Fitting an antibody to an acidic patch on a Rieske domain protein

A lone tyrosine stands among glutamates and aspartates at the site this antibody Fv is designed to cover. The target is a Rieske domain-containing protein from Actinomycetes. All structures and binding effects here are computed rather than measured, and they may be mistaken.

The target sequence is: MSDTEEGWCALTDASEVEEDDVVCVNLRGHAYAVFNIGGDYYVTDDCCTHQEASLSEGYVQDDTVECPRHQGVFHIPTGKAMGPPLTRPLRVHQARVDHGKVWVRVSE

The starting antibody is: VH: QVQLVQSGAEVKKPGASVKVSCKAFGYTFTHYYIHWVRQAPGQGLEWVGWIKASSGDTNYAQKFQGRVTMTRDTSISTAYMELSRLRSDDTAVYYCARSSNTRFPMSIWGQGTMVTVSS VL: DIQMTQSPSSVSASVGDRVTIACRASESISNYLNWYQQRPGKAPQLLIYAASKLRSGVPSRFSGSGSGTDFTLTINSLQPEDFATYYCQQSYSSTGTFGGGTKLEIK

Folding the sequences together gives this model.
């Protein structure tokens, strides 16, 4: 896949993200959280919708992430807020793994 | 291959300082924390502190406040721990270890650096 | 600080035995409990995280359980390579605290 075609950008090598873990990657001034859930990769905004907290500093459990500030929980694949104190979903970006890299679609 | 490679063994006298290095290979250094953990001969593991590689922010165990300084050089993917005013009970193997955040486990460990403090 | 208490401090067992090691936290740490194995002369290695999740490549004879304050590591059918020292560690607080260790020795 072309690294600039159709709004796709490389974030990081897939091997950088350990299973059941998350890393923060900055791209063009925006912080992304890159998750590896059982070998499937997901990319969200790193900023929690409830409080300005970093989800890459949170705790991943199965396919959810707990916000480090108020213990609010998001479903990683869909961004669904899993209950109070969260009221708004997390933005989940289009992402794919190709040639050992995690790519995100950044089109506006 | 992801690994952490530490500097060699040190022999120091009481009152001196020691600086141990931990070089990262095979991953993006600034995505992670580096912890330092020590182990005196025949004893258990003791957490010394961490440094966030991206920002240089640190957190030290209370026991080491005022004697330990953790730094890093992102251009060479290397973390450092300096321990000052050494005492004989600072004799230990000092390990560096990587985590993605402070709540995630230390999944990758360096080989350890023996620091011996003797008169 | 959160205190982590391991028991027993040592255990003597034979190949093929089942061994259980306990770890207790002085306050609730939810499931932020990790287990490390340290073979003589080697660096520690992560075995179990989140109280019960095996790290990739760890044999299934290892298992972890517990939440809150009381945790166990179980090794079913001990193998010669399992004779080592085991540490629990809480990662609930930003300062991570280790238990005192349990040395597993061949009988």
């Amino acid at each position: 896949m072309s690294d600039t075609e159709e709004g796709w950008c490389a974030l990081t090598d897939a091997s950088e993200v350990e299973e059941d873990d998350v890393v923060c990657v900055n791209l063009r001034g925006h912080a992304y959280a890159v998750f590896n859930i059982g070998g499937d990769y997901y990319v969200t905004d790193d900023c929690c919708t409830h409080q300005e907290a970093s989800l890459s500093e949170g705790y991943v459990q199965d396919d959810t992430v707990e916000c480090p500030r108020h213990q609010g929980v998001f479903h990683i694949p869909t961004g669904k807020a899993m209950g109070p104190p969260l009221t708004r979903p997390l933005r989940v970006h289009q992402a794919r793994v190709d040639h050992g890299k995690v790519w995100v679609r950044v089109s506006e | 291959q992801v690994q952490l490679v530490q500097s060699g063994a040190e022999v120091k006298k009481p009152g001196a300082s020691v600086k141990v290095s931990c070089k990262a290979f095979g991953y993006t250094f600034t995505h992670y924390y580096i912890h330092w953990v020590r182990q005196a001969p025949g004893q258990g593991l003791e957490w010394v502190g961490w440094i966030k590689a991206s920002s240089g922010d640190t957190n030290y165990a209370q026991k080491f406040q005022g004697r330990v300084t953790m730094t890093r050089d992102t251009s060479i993917s290397t973390a450092y721990m300096e321990l000052s005013r050494l005492r004989s009970d600072d004799t230990a193997v000092y390990y560096c270890a990587r985590s993605s955040n402070t709540r995630f486990p230390m999944s990758i460990w360096g080989q350890g650096t023996m620091v011996t403090v003797s008169s | 600080d959160i205190q982590m208490t391991q028991s027993p401090s040592s255990v003597s067992a034979s190949v093929g035995d089942r061994v259980t090691i306990a770890c207790r936290a002085s306050e609730s740490i939810s499931n932020y409990l990790n287990w490390y194995q340290q073979r003589p002369g080697k660096a520690p290695q992560l075995l179990i995280y989140a109280a019960s999740k095996l790290r990739s490549g760890v044999p299934s004879r290892f298992s972890g359980s517990g939440s809150g304050t009381d945790f166990t590591l179980t090794i079913n059918s001990l193998q010669p390579e399992d004779f080592a020292t085991y540490y629990c560690q809480q990662s609930y607080s930003s300062t991570g605290t280790f238990g005192g260790g349990t040395k597993l020795e061949i009988k």

Antibody residues are marked heavy or light, and numbering runs sequentially along each chain rather than following an antibody scheme. Each mutant is compared with the reference, the best design up to that point.

At the start, heavy F104 in CDR-H3 rests against target D20 and D21, and light Y32 in CDR-L1 leans on that lone tyrosine, target Y59. Does heavy F104H + light Y32I impair binding? No, predicted binding improves greatly, and this mutant becomes the reference. Heavy H104 lies against target D21, Y59 and V60, light I32 still meets target Y59, and heavy R103 joins them on that ring. A polar histidine may suit the acidic surroundings, and a smaller light-chain residue may ease crowding, but neither mutation can be credited alone.

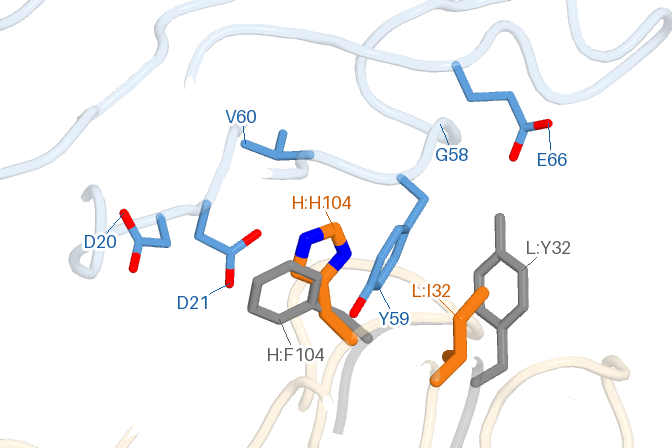
Heavy F104H + light Y32I near target D20, D21, Y59 and V60, with old side chains gray, new ones orange and target residues blue. Dashes in these pictures mark polar contacts in a single prediction; only those that persist from model to model count as bonds in the text.

Heavy R98 in CDR-H3 forms a salt bridge with target E18, while light Y49, a framework residue, touches and hydrogen-bonds to target D20. True or false: heavy R98L + light Y49N would boost affinity. False; predicted affinity falls sharply. The mutant cannot be placed reliably on the target, so its contacts are unknown. Leucine cannot form a salt bridge and asparagine has less reach than tyrosine, so either could be responsible.

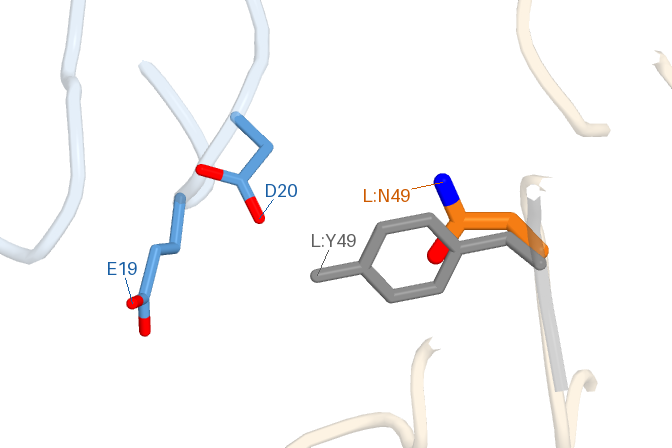
Light Y49N beside target E19 and D20.

Light I32 sits against target Y59. Does light I32F, which puts a ring back there, leave binding intact? No, it severely impairs predicted binding, and no dependable arrangement of the complex emerges. Together with the earlier replacement of tyrosine, this suggests that an aromatic ring is too bulky for this spot.

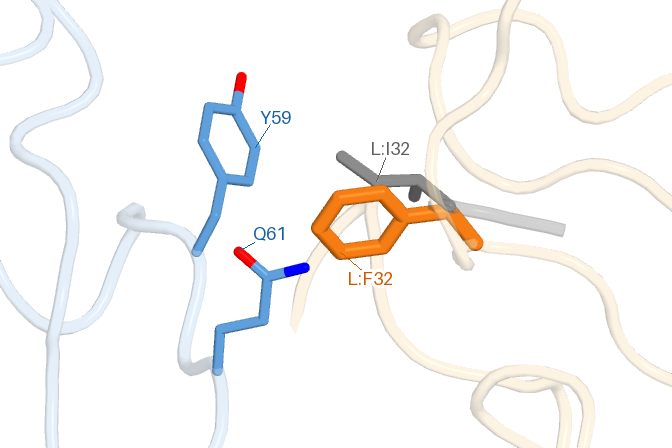
Light I32F beside target Y59 and Q61.

Heavy T28 in CDR-H1 hydrogen-bonds to target E16 through both backbone and side chain. Does heavy T28H impair binding? No; modelled binding is about the same, and the reference stays. Histidine keeps both bonds and adds some packing against target E16, apparently an even trade of one polar side chain for another.

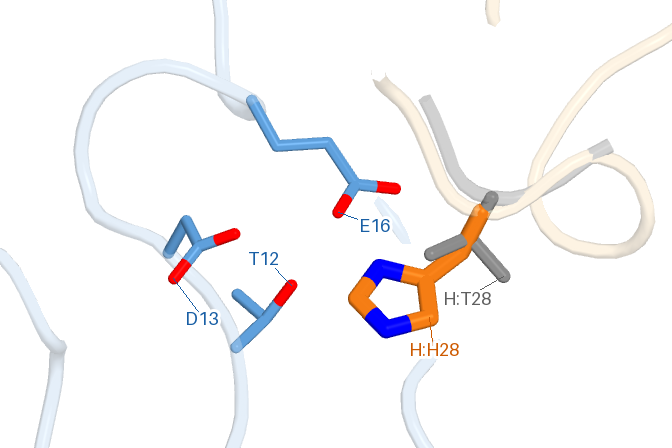
Heavy T28H with target T12, D13 and E16.

In the same loop, heavy Y32 hydrogen-bonds to the backbone of target E16. True or false: heavy Y32R would raise affinity. False; computed affinity goes down. Arginine keeps that bond and gains a salt bridge to target D21, but heavy H31 loses its hydrogen bond to target E16 and heavy H104 loses contact with target V60. The new charge pair seems not to repay the disturbance around it.

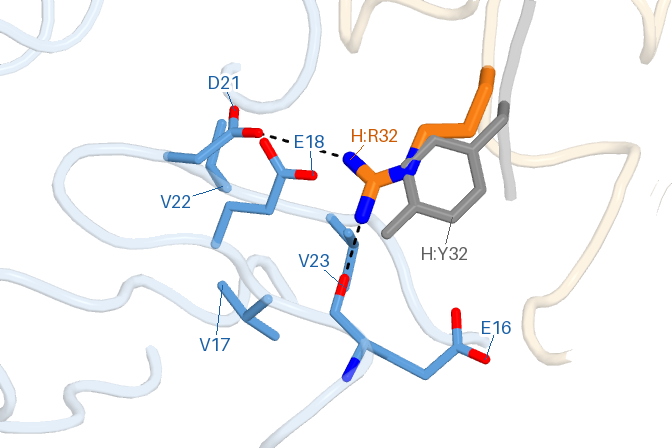
Heavy Y32R with target E16, E18, D21 and V23.

Heavy N101 in CDR-H3 hydrogen-bonds to the backbone of target S56 and G58 while resting on E57 between them. Does heavy N101T leave binding intact? No, binding is predicted to be much weaker. Threonine still touches target E57 but makes neither bond. Asparagine's amide can donate and accept hydrogen bonds at a distance the shorter threonine probably cannot reach.

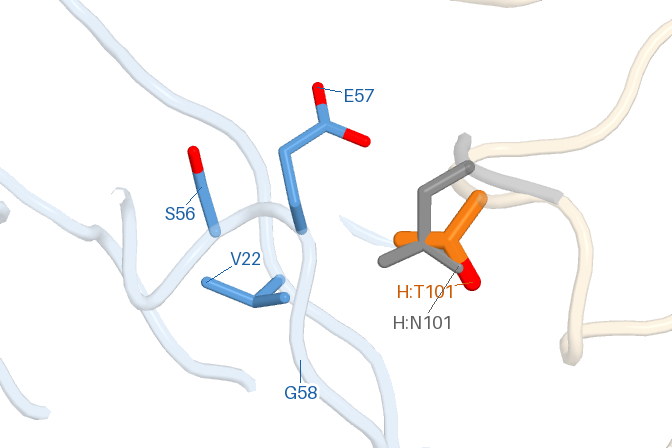
Heavy N101T with target S56, E57 and G58.

The reference still has heavy T28, with its backbone and side-chain bonds to target E16. Does heavy T28K impair binding? No, it improves predicted binding and is carried into the new reference. Lysine gives up the side-chain bond but keeps the backbone one, and both it and heavy H31 now lie against target E16. No salt bridge appears, so the gain may reflect general attraction to the acidic surface, which the mostly neutral histidine would not offer.

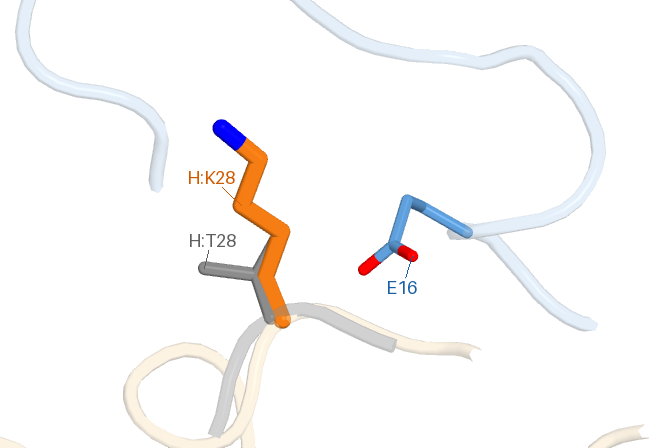
Heavy T28K beside target E16.

Next door, heavy Y27 only grazes target E16. True or false: heavy Y27N would boost affinity. False; expected affinity drops. Asparagine touches and hydrogen-bonds to target E16, heavy Y32 gains a bond to the same residue, and light R55 pairs with target E18. However, packing is lost between heavy K28 and target E16, and between heavy Y32 and target V23. These contacts do not clearly explain the drop; perhaps the tyrosine supports the shape of CDR-H1.

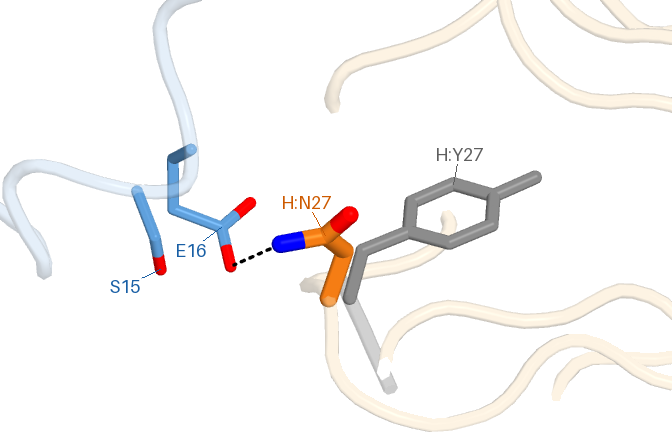
Heavy Y27N with target S15 and E16.

Back in CDR-L1, light I32 still rests on target Y59. Does light I32V leave binding intact? Yes, predicted binding is essentially untouched, and the reference keeps isoleucine. Valine holds the same contact, and light N31 adds a hydrogen bond to target Y59. A compact, branched hydrophobic side chain appears to be enough here.

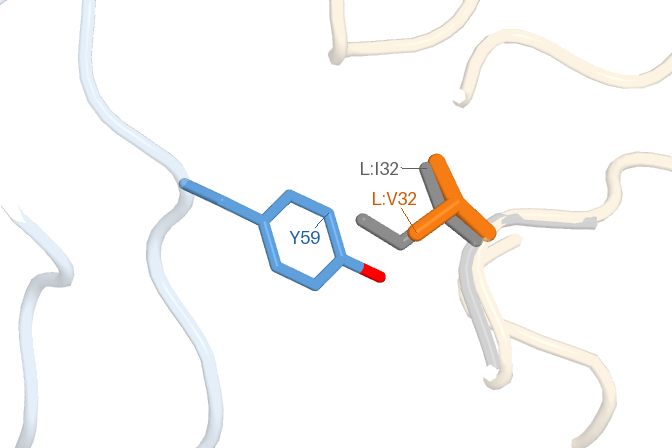
Light I32V beside target Y59.

Heavy Y32 bonds to the backbone of target E16 and, in this reference, also touches target V23, while light Y49 holds target D20. Does heavy Y32K + light Y49H impair binding? Yes, modelled binding is badly impaired. Light H49 preserves the bond and packing with target D20, but heavy K32 hardly reaches its former partners, and heavy H31 lets go of target E16. That points toward the lysine, echoing the arginine result, though the paired mutation prevents a firm verdict.

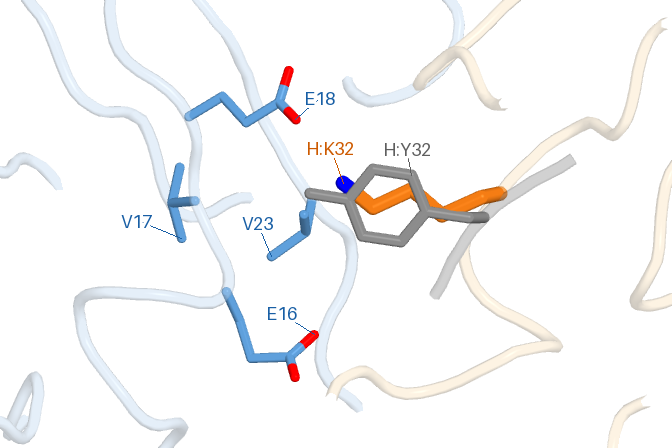
Heavy Y32K with target E16, V17, E18 and V23.

Consider heavy N101 again, bonded to the backbone on either side of target E57. True or false: heavy N101Y would strengthen binding. False; predicted affinity drops steeply, with no trustworthy placement from which to read contacts. Since a smaller and a larger replacement both fare poorly, the position probably depends on the particular geometry of asparagine's amide.

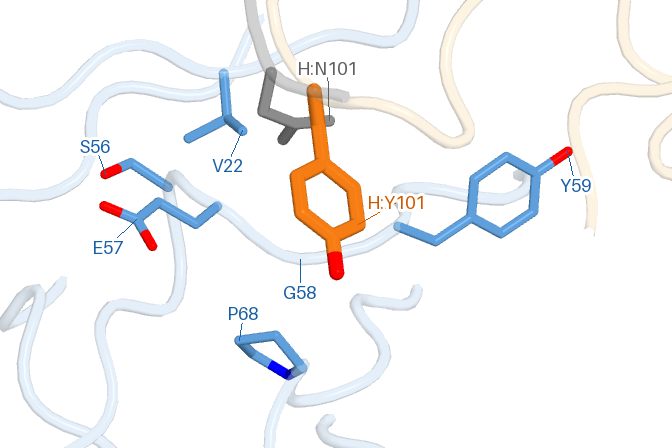
Heavy N101Y with target S56, E57, G58 and Y59.

Heavy S100 in CDR-H3 hydrogen-bonds to target D21, and light A50 in CDR-L2 just brushes target Y59. Does heavy S100E + light A50V leave binding intact? No, computed binding is far weaker, and the modelled complex is too uncertain to interpret. Glutamate would bring a negative charge close to target D21, a likely source of repulsion, although crowding by valine could also contribute.

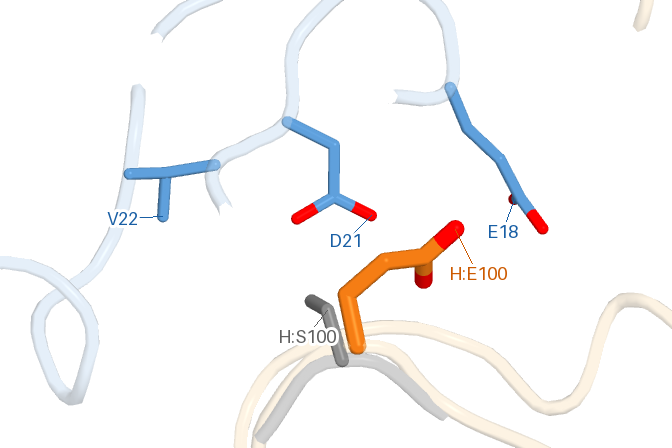
Heavy S100E, overlaid on the reference's pose, with target E18, D21 and V22.

Heavy G26 in CDR-H1 makes only glancing contact with target E16. Does heavy G26F impair binding? No; binding is predicted to stay level, and the mutation is not kept. Phenylalanine scarcely meets target E16 either, so this position seems too peripheral for the added bulk to matter.

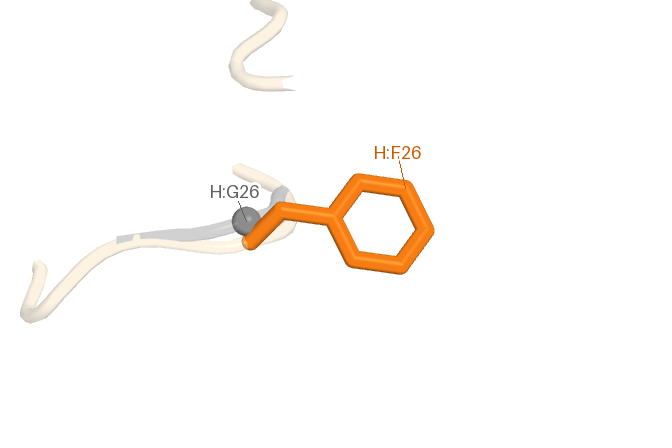
Heavy G26F, with no target residue near enough to be drawn.

Heavy Y33 in CDR-H1 both touches and hydrogen-bonds to target E57, just as light Y49 does with target D20. True or false: heavy Y33W + light Y49M would boost affinity. False; modelled affinity goes down. Tryptophan keeps the packing without the bond, and methionine only skims target E19 and D20. Light K53 switches its salt bridge from target D62 to D20, and heavy K28 loses its packing with target E16. Tyrosine hydroxyls probably suit these carboxylates, but the two effects cannot be separated.

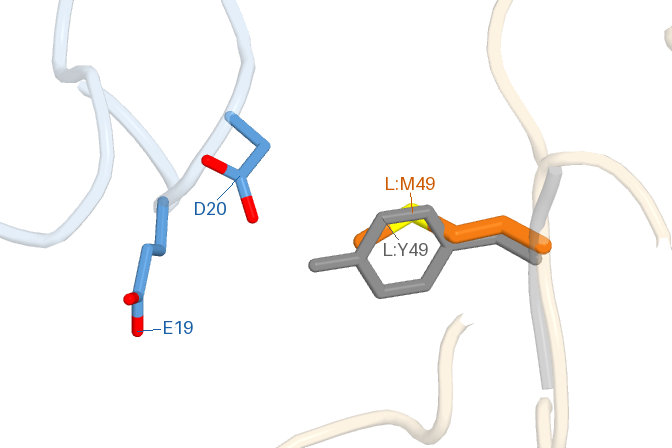
Light Y49M beside target E19 and D20.

Heavy P105 in CDR-H3 has no consistent contact with the target. Does heavy P105R leave binding intact? Yes, and predicted binding improves, making this the reference. Arginine hydrogen-bonds to the backbone of target E19 and D20 and lies along target D21, forming a salt bridge with it. Light N31 also gains a bond to target Y59. The likely advantage is that a long, positive side chain reaches the acidic stretch without replacing a residue that already holds the target.

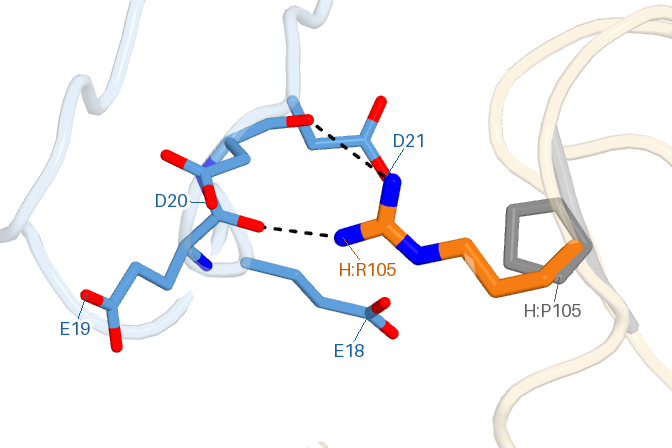
Heavy P105R with target E18, E19, D20 and D21.

The best design overall carries heavy T28K + F104H + P105R and light Y32I. Its predicted binding is far better than that of the starting antibody, and its interface is modelled with confidence.

Its sequence is: VH: QVQLVQSGAEVKKPGASVKVSCKAFGYKFTHYYIHWVRQAPGQGLEWVGWIKASSGDTNYAQKFQGRVTMTRDTSISTAYMELSRLRSDDTAVYYCARSSNTRHRMSIWGQGTMVTVSS VL: DIQMTQSPSSVSASVGDRVTIACRASESISNILNWYQQRPGKAPQLLIYAASKLRSGVPSRFSGSGSGTDFTLTINSLQPEDFATYYCQQSYSSTGTFGGGTKLEIK

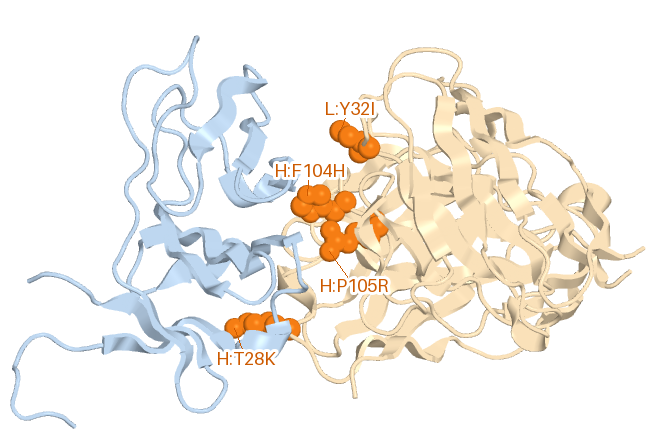
The whole final complex, with the target pale blue, the antibody pale orange and side chains that differ from the start as orange spheres.

What, then, does this target want? Along its acidic stretch from E16 to D21, the predictions favor positive charges and hydrogen-bond donors. Heavy K28, H31 and Y32 hold target E16, heavy R98 and S107 meet target E18, light Y49 takes target D20, and heavy S100, H104 and R105 surround target D21. Around target E57, they favor asparagine at heavy 101 for its backbone bonds, supported by heavy Y33 and K52. Target Y59 is best served by a compact isoleucine or valine at light 32, alongside light N31 and heavy R103 and H104, while light K53 pairs with target D62.

The predictions discourage an aromatic ring at light 32, swapping out heavy Y27 or N101 and, less certainly, placing an acid beside target D21 or removing the side chains that bond to target E18, D20 and E57. They favor added positive charge at heavy 28 and 105, but not at heavy 32, where tyrosine appears to keep neighboring contacts in place.